# Fitting a minibinder to a Polaribacter HPt domain

How do you cover a protein surface that is oily in some places and charged in others? Our target, an HPt domain-containing protein from Polaribacter, presents helices on which phenylalanines and leucines lie beside serines and aspartates. A binder has to shield the nonpolar side chains from water without leaving the polar ones short of partners.

Here is the target: MQIENILTSEVVDLTSLKSFFSSDKDSLIQLVTVYLSDTKPRLALLKKSMDNVNYEEVRSICHFLKSSLGLMGVSCLEEITSLEKRAQNLDPEPIINERLQPITKVLDESIVEYQRILDQLQAL

And here is the starting minibinder, 90 residues long: GNEEVLQEIARVFRRIFRAAGDAEAFRRAVRGSREELLEIVRERLREELRREVVRLFREYFHRIRRGGHEEAIRLAFHLFAEVVFEMEKN

Here is the predicted structure of the unmutated complex.
Amino acid sequence: MQIENILTSEVVDLTSLKSFFSSDKDSLIQLVTVYLSDTKPRLALLKKSMDNVNYEEVRSICHFLKSSLGLMGVSCLEEITSLEKRAQNLDPEPIINERLQPITKVLDESIVEYQRILDQLQAL
Amino acid sequence: GNEEVLQEIARVFRRIFRAAGDAEAFRRAVRGSREELLEIVRERLREELRREVVRLFREYFHRIRRGGHEEAIRLAFHLFAEVVFEMEKN
Repeated sequence: MQIENILTSEVVDLTSLKSFFSSDKDSLIQLVTVYLSDTKPRLALLKKSMDNVNYEEVRSICHFLKSSLGLMGVSCLEEITSLEKRAQNLDPEPIINERLQPITKVLDESIVEYQRILDQLQAL
Repeated sequence: GNEEVLQEIARVFRRIFRAAGDAEAFRRAVRGSREELLEIVRERLREELRREVVRLFREYFHRIRRGGHEEAIRLAFHLFAEVVFEMEKN
């Protein structure tokens, strides 16, 4: 299986990774590895905030993930940007929770997809 | 021109990545030069040079990855993600 076939997804937009790294398996493996290792624990913290919102933590996580979500083609950049602003403004907890729901779902799905991609890249 | 912009980006990358052997030194180098780098990318980098910037980053990323410092690798990923984020703005 070629890298081009592995970099196929209906879940994440691989345009940037394909454009920049299409023949660079080792870099792709490392980029996906970092994305997974950074995002999994932060997703767990976002899910924990749904029980009792930690505003600064939500703001900080949204800020932290913004550029990596862009690079990795994870389709919640607008939602993450909006949530960062709402957390900074101390919007009511129900509003924060409502916005967290779709974001955590998209992040969960991206993690599953990038794990598949990583497994396939490592099998080459 | 285009050569001057690429050379300035290369200079900033060299300054940052000179510290790649020590994760704490690398963190300080990124903090100290991050805004200068993003400003050059935002204000002066033309679209036709984007692939050259990526190629330059790949050279340094290979060096950091070989060094084995997990935190330095993570910092380099995030610096690159920020650079790409700026390149994709219009």

All structures and outcomes here are predictions, with no measured affinities behind them.

The binder meets the target with two helices. Helix 3 runs past the target's Phe20, Phe21, Asp24 and Asp26, while helix 4 reaches its Leu31, Asp38, Ser67 and Leu71. Each trial mutates the best design so far, which we call the baseline.

## Beside the target's paired phenylalanines

We begin on helix 3 with Val54→Ile, where the valine rests on target Phe20. The computed effect is neutral, so valine stays. Isoleucine touches the same ring, and its extra carbon seems to add little.

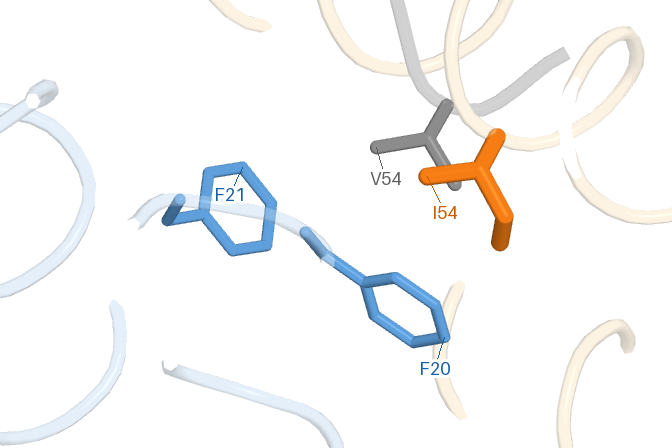
Val54→Ile near target Phe20 and Phe21, with the old side chain gray, the new one orange and target residues blue. Each close-up shows one of several predicted models, with close polar atoms joined by dashes; the text counts only contacts that most of the models share.

Trial 2 makes Phe80→Leu on helix 4, replacing a ring that contacts target Phe20, Phe21 and Leu71. This is computed to be favorable and becomes the baseline. Leucine keeps the latter two contacts, while binder Val54 reaches target Phe21 and binder Arg58 hydrogen-bonds to the backbone of target Phe20. Perhaps the smaller side chain lets helix 3 settle closer.

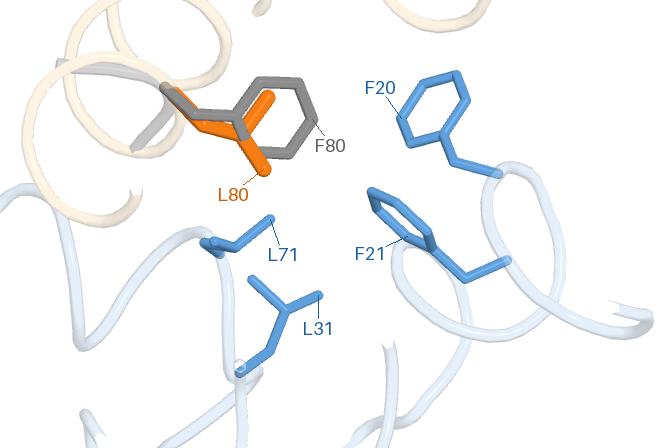
Phe80→Leu among target Phe20, Phe21, Leu31 and Leu71.

## The middle of helix 4, and the scaffold behind it

Trial 3 pairs Ala81→Tyr with Glu82→Asp. The alanine sits against target Ser67 and Leu71, and the glutamate only grazes that serine. The pair is computed to be favorable, and we carry both forward. Tyrosine spreads across target Leu31, Ser67, Ser68, Leu71 and Met72, while aspartate hydrogen-bonds to target Ser67. Fuller packing and the new bond could each help, but this trial cannot separate them.

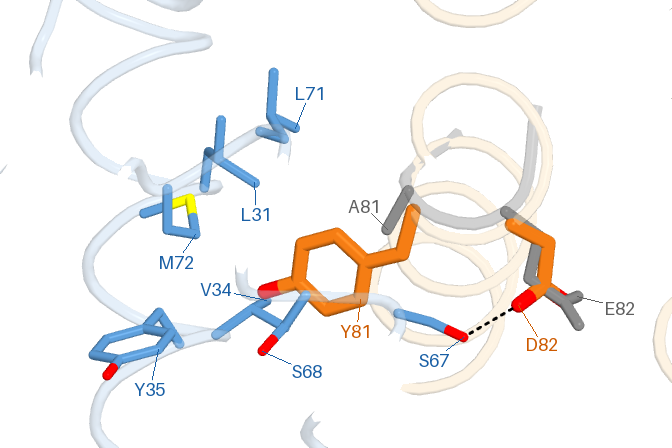
Ala81→Tyr and Glu82→Asp with target Leu31, Ser67, Ser68, Leu71 and Met72.

One turn away, binder Phe77 lies on target Gln30, Leu31 and Val34. Trial 4, Phe77→Tyr, is computed to be strongly unfavorable. The ring keeps its neighbors, but binder Arg58 loses its backbone bond. The added hydroxyl may be hard to accommodate on this largely nonpolar patch.

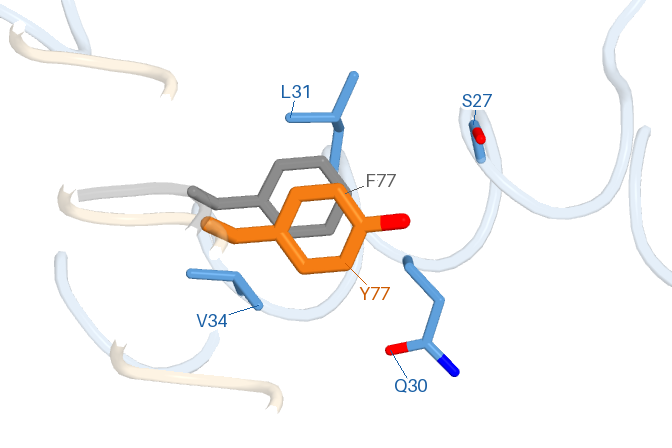
Phe77→Tyr beside target Ser27, Gln30, Leu31 and Val34.

Trial 5 makes Leu80→Phe, where leucine touches target Phe21 and Leu71. The reversal is computed to be unfavorable. Phenylalanine reaches the same partners, yet binder Arg51 and Arg58 lose their contacts with target Phe20, suggesting that bulk here displaces helix 3.

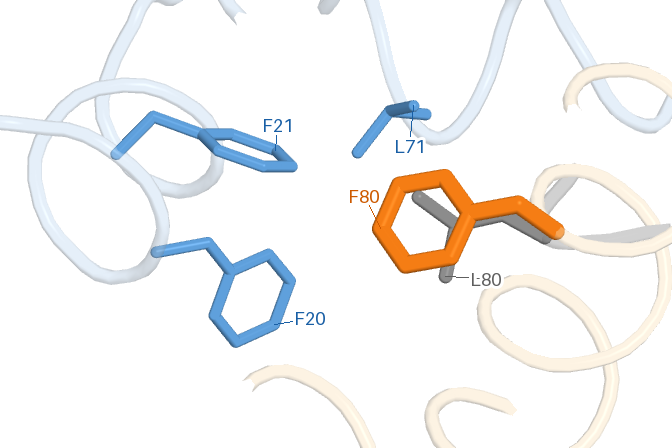
Leu80→Phe with target Phe20, Phe21 and Leu71.

Trial 6, Val5→Thr, changes a helix 1 residue with no lasting target contact. The prediction is essentially unchanged, and we keep valine. Threonine does not engage the target either, which probably explains the indifference.

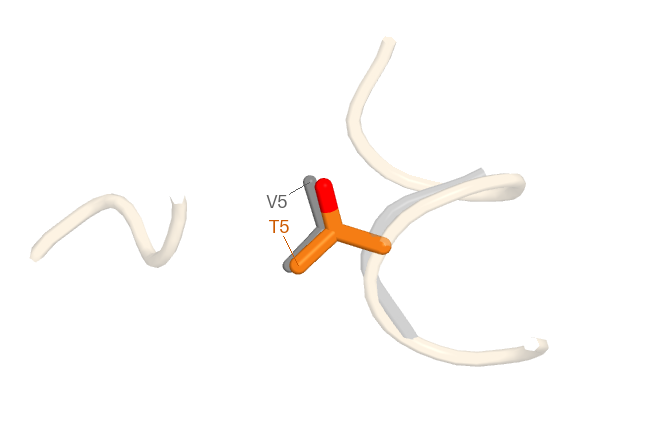
Val5→Thr, with no target residue near enough to draw.

Trial 7 combines Tyr81→Gln and Met87→Phe. The tyrosine spans the target's Leu31, Leu71, Met72 and two serines, while the methionine just brushes target Phe20. Together they are computed to be highly unfavorable. The new ring does meet target Phe20, but glutamine retains only the serines. Lost nonpolar packing is a plausible cause, though either mutation could contribute.

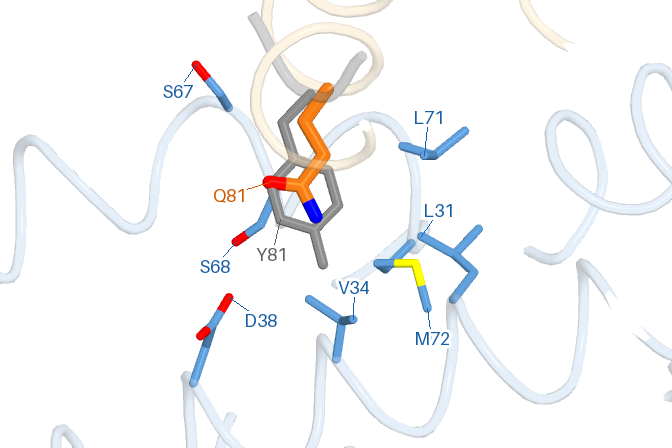
Tyr81→Gln among target Leu31, Ser67, Ser68, Leu71 and Met72.

What about replacing that same broadly packed tyrosine alone, with Tyr81→Lys? Trial 8 is computed to be very unfavorable. Lysine forms a salt bridge with target Asp38 and a hydrogen bond to target Ser68, but leaves the target's Leu31, Leu71 and Met72. Apparently those polar bonds cannot repay the lost hydrophobic contact.

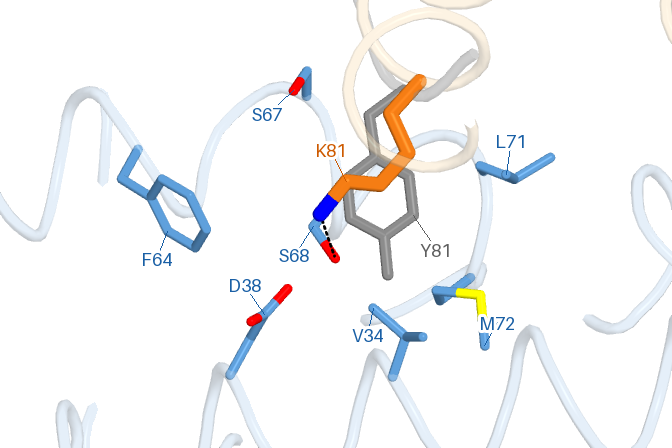
Tyr81→Lys with target Asp38, Ser67, Ser68, Leu71 and Met72.

## The rim of the interface

Farther along helix 4, binder Glu88 hydrogen-bonds to target Ser16 and touches target Gly70. Trial 9 reverses its charge with Glu88→Arg. The mutation is computed to be favorable and joins the baseline. Arginine keeps only the glycine contact, so its own partners do not explain the gain. Elsewhere, binder Phe61 and His62 pick up target Ser27 and binder Leu80 eases away from target Phe21, which may reflect a small change in seating.

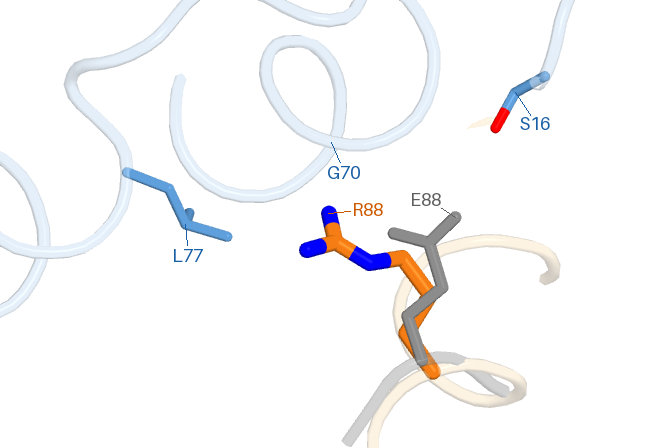
Glu88→Arg near target Ser16, Gly70 and Leu77.

Trial 10 makes Arg65→His and Phe85→Asn. The arginine forms a salt bridge with target Asp26, and the phenylalanine covers target Lys66 and Ser67. This combination is computed to be unfavorable. Histidine now hydrogen-bonds to target Gln30, and asparagine to the backbone of target Ser67. These bonds may be worth less than the charge pair and ring packing they replace.

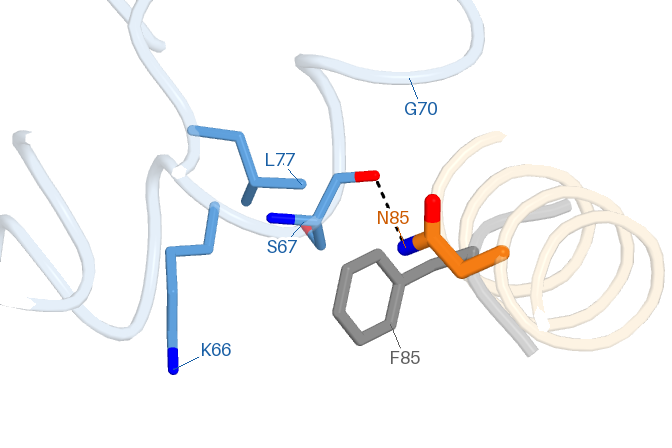
Phe85→Asn beside target Lys66, Ser67, Gly70 and Leu77.

## The helix 4 face and its supporting helices

Trial 11 tests Phe77→Tyr on the baseline containing Arg88, where the ring still contacts target Gln30, Leu31 and Val34. It is computed to be strongly unfavorable. Tyrosine keeps those partners, but binder Phe61 and His62 lose contacts, as though making room for the hydroxyl disturbs helix 3.

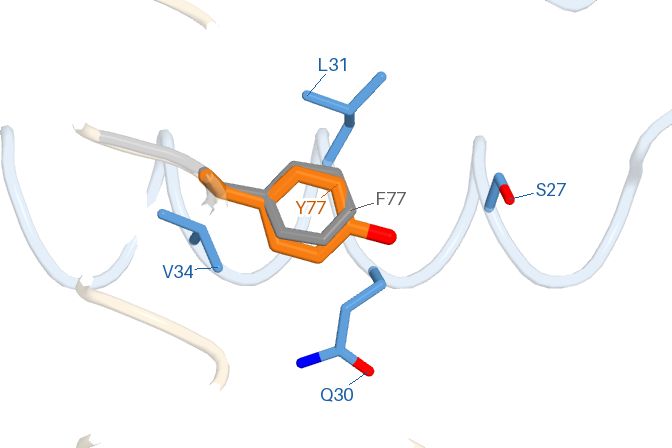
Phe77→Tyr with target Ser27, Gln30, Leu31 and Val34.

Binder Leu80 now only skims target Phe21 and Leu71, and trial 12 enlarges it with Leu80→Phe. The computed result is highly unfavorable. The ring presses on both residues, but binder Arg51 and Arg58 again lose their hold on target Phe20. Closer local packing seems to come at the neighboring helix's expense.

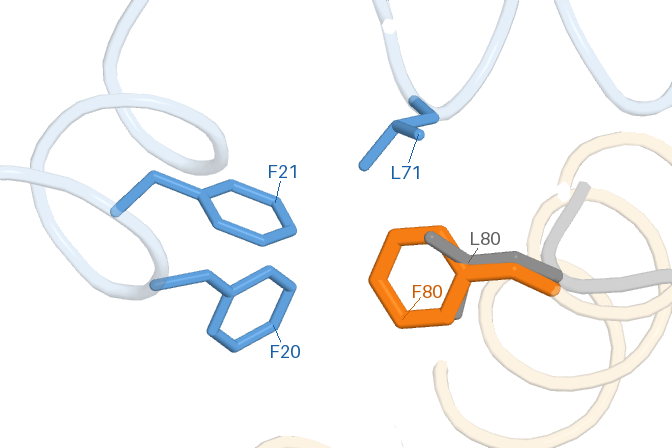
Leu80→Phe beside target Phe20, Phe21 and Leu71.

Trial 13 joins Gly1→Ser, at a terminus with no persistent target contact, to Phe77→Tyr, over the target's Leu31 patch. The two are computed to be very unfavorable. Serine finds no partner, and binder Phe61 and His62 lose contacts as before. Given its effect alone, tyrosine is the likely cause.

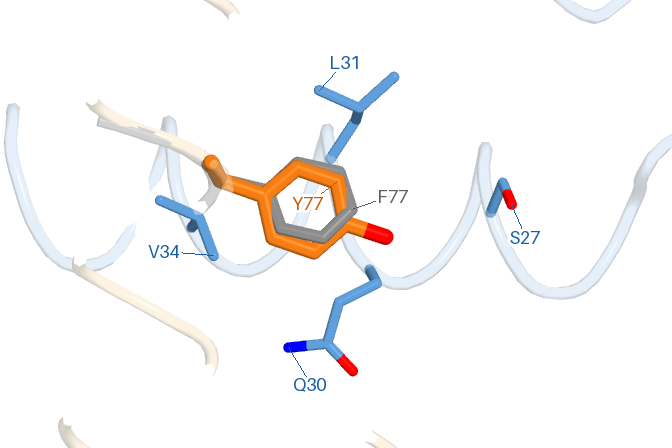
Phe77→Tyr near target Ser27, Gln30, Leu31 and Val34.

In trial 14, Phe77→Tyr on that same patch accompanies Leu80→Phe, at the leucine lightly touching target Phe21 and Leu71. Enlarging both is computed to be strongly unfavorable. Both rings contact the target, while binder Arg51 and Phe61 lose packing. Neither mutation appears to make room for the other.

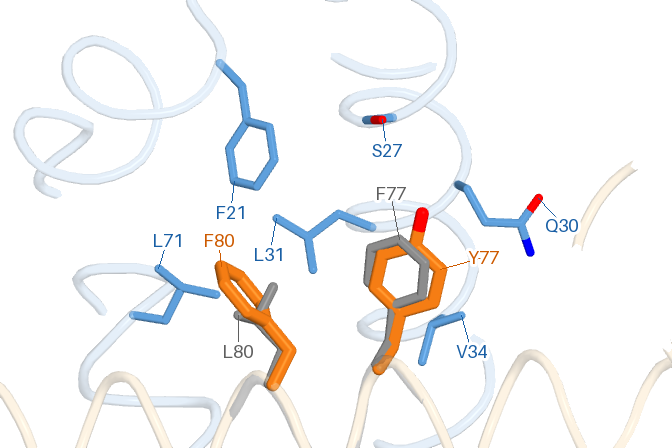
Phe77→Tyr and Leu80→Phe with target Phe21, Gln30, Leu31, Val34 and Leu71.

Trial 15 is Arg18→Gln, at a helix 1 position without a stable target partner. It is computed to be unfavorable. Glutamine has no partner either, and although binder His62, Arg74 and His78 shed some packing, the contacts offer no direct explanation.

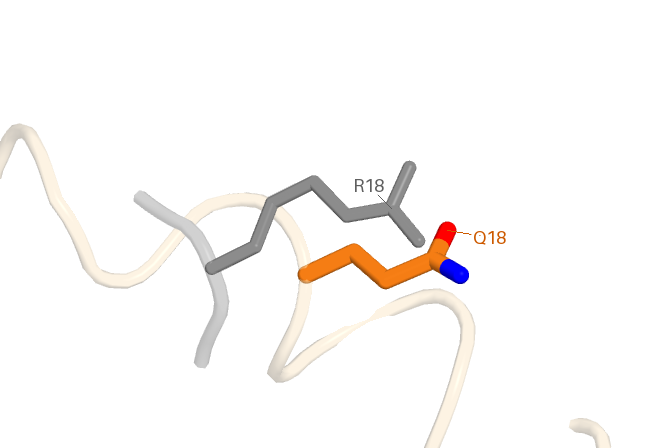
Arg18→Gln, with no target residue close enough to show.

Trial 16 restores two starting residues through Leu80→Phe and Tyr81→Ala. The leucine grazes target Phe21 and Leu71, while the tyrosine covers target Leu31, Ser67, Ser68 and Leu71. The double reversal is computed to be highly unfavorable. Phenylalanine reaches both of the target's paired rings, but alanine misses target Leu31 and Ser68. We probably have too much bulk at one position and too little at the next.

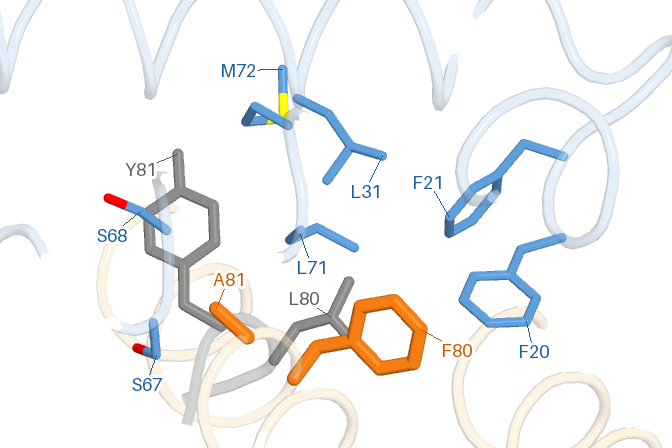
Leu80→Phe and Tyr81→Ala among target Phe20, Phe21, Leu31, Ser67, Ser68 and Leu71.

Binder His78 hydrogen-bonds to target Asp38 and leans on target Phe64. Trial 17, His78→Met, is computed to be very unfavorable. Methionine keeps only the aromatic neighbor, suggesting that this position needs a hydrogen-bond donor for the aspartate as well as packing.

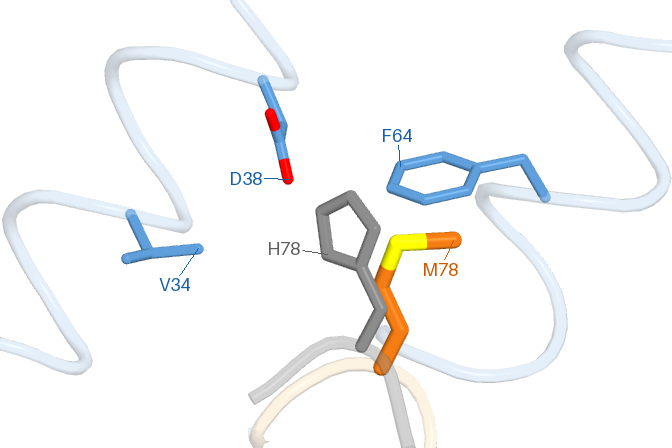
His78→Met near target Val34, Asp38 and Phe64.

Trial 18 brings together Arg51→Glu and Leu80→Ala. The arginine lies against target Phe20, and the leucine brushes target Phe21 and Leu71. The computed outcome is strongly unfavorable. Glutamate disengages, alanine scarcely reaches the target, and binder Arg58 shifts its backbone bond to target Ser19. Losing the arginine, underfilling position 80, or both could be responsible.

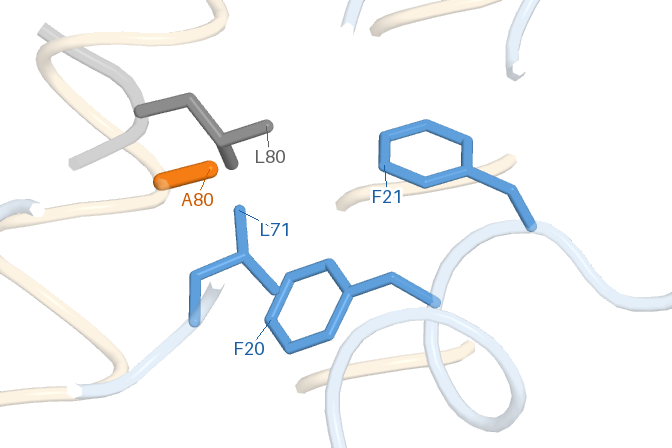
Leu80→Ala with target Phe20, Phe21 and Leu71.

Trial 19 couples Arg18→Gln, away from the interface, with Leu80→Phe, where leucine sits loosely by target Phe21 and Leu71. This pairing is computed to be highly unfavorable. The ring engages both residues while binder Arg51 slips off target Phe20. Each mutation is unfavorable alone, so both may contribute.

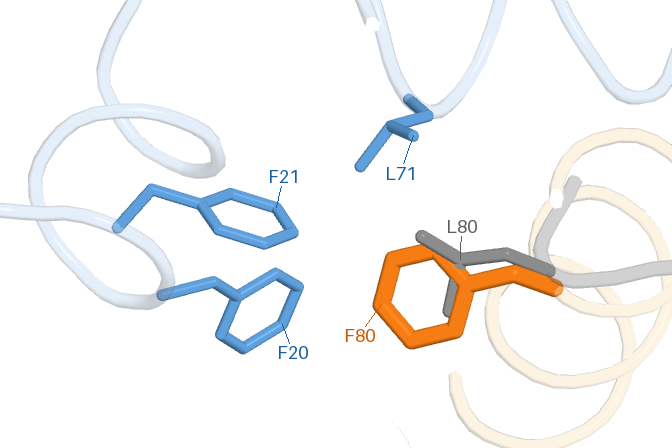
Leu80→Phe near target Phe20, Phe21 and Leu71.

## The interface as a whole

The best design is the baseline from trial 9, carrying Phe80→Leu, Ala81→Tyr, Glu82→Asp and Glu88→Arg. It is computed to be far more favorable than the start, and its interface is predicted with confidence.

Its sequence is: GNEEVLQEIARVFRRIFRAAGDAEAFRRAVRGSREELLEIVRERLREELRREVVRLFREYFHRIRRGGHEEAIRLAFHLLYDVVFEMRKN

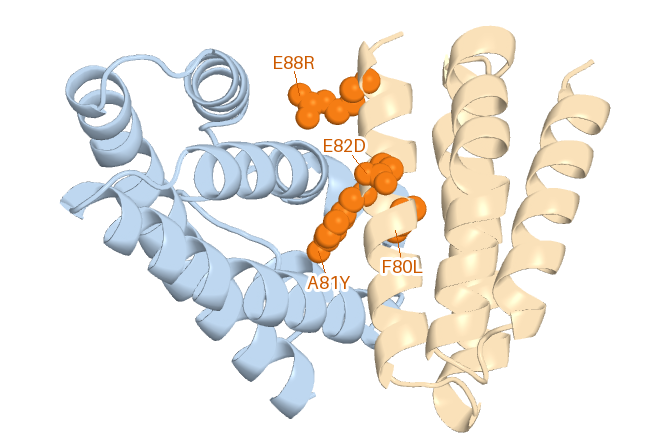
The final complex, with the target pale blue, the binder pale orange and side chains that differ from the start as orange spheres.

So what does this target want? On binder helix 4, the predictions favor phenylalanine at 77 over target Leu31 and Val34, a medium-sized leucine at 80, and a broad tyrosine ring at 81 reaching target Leu31 and Leu71. Beside them, they favor histidine at 78 to bond with target Asp38, and arginine over glutamate at 88. Aspartate at 82 supplies a bond to target Ser67, though it is never tested alone.

On helix 3, the favored model keeps binder Arg51 and Arg58 against target Phe20, and meets the target's Asp24 and Asp26 with binder Arg58, His62 and Arg65. The predictions argue against tyrosine at binder position 77, phenylalanine at 80, flexible polar side chains at 81, and glutamine at the distant position 18. Above all, they favor filling the nonpolar surface in a way that leaves both helices seated.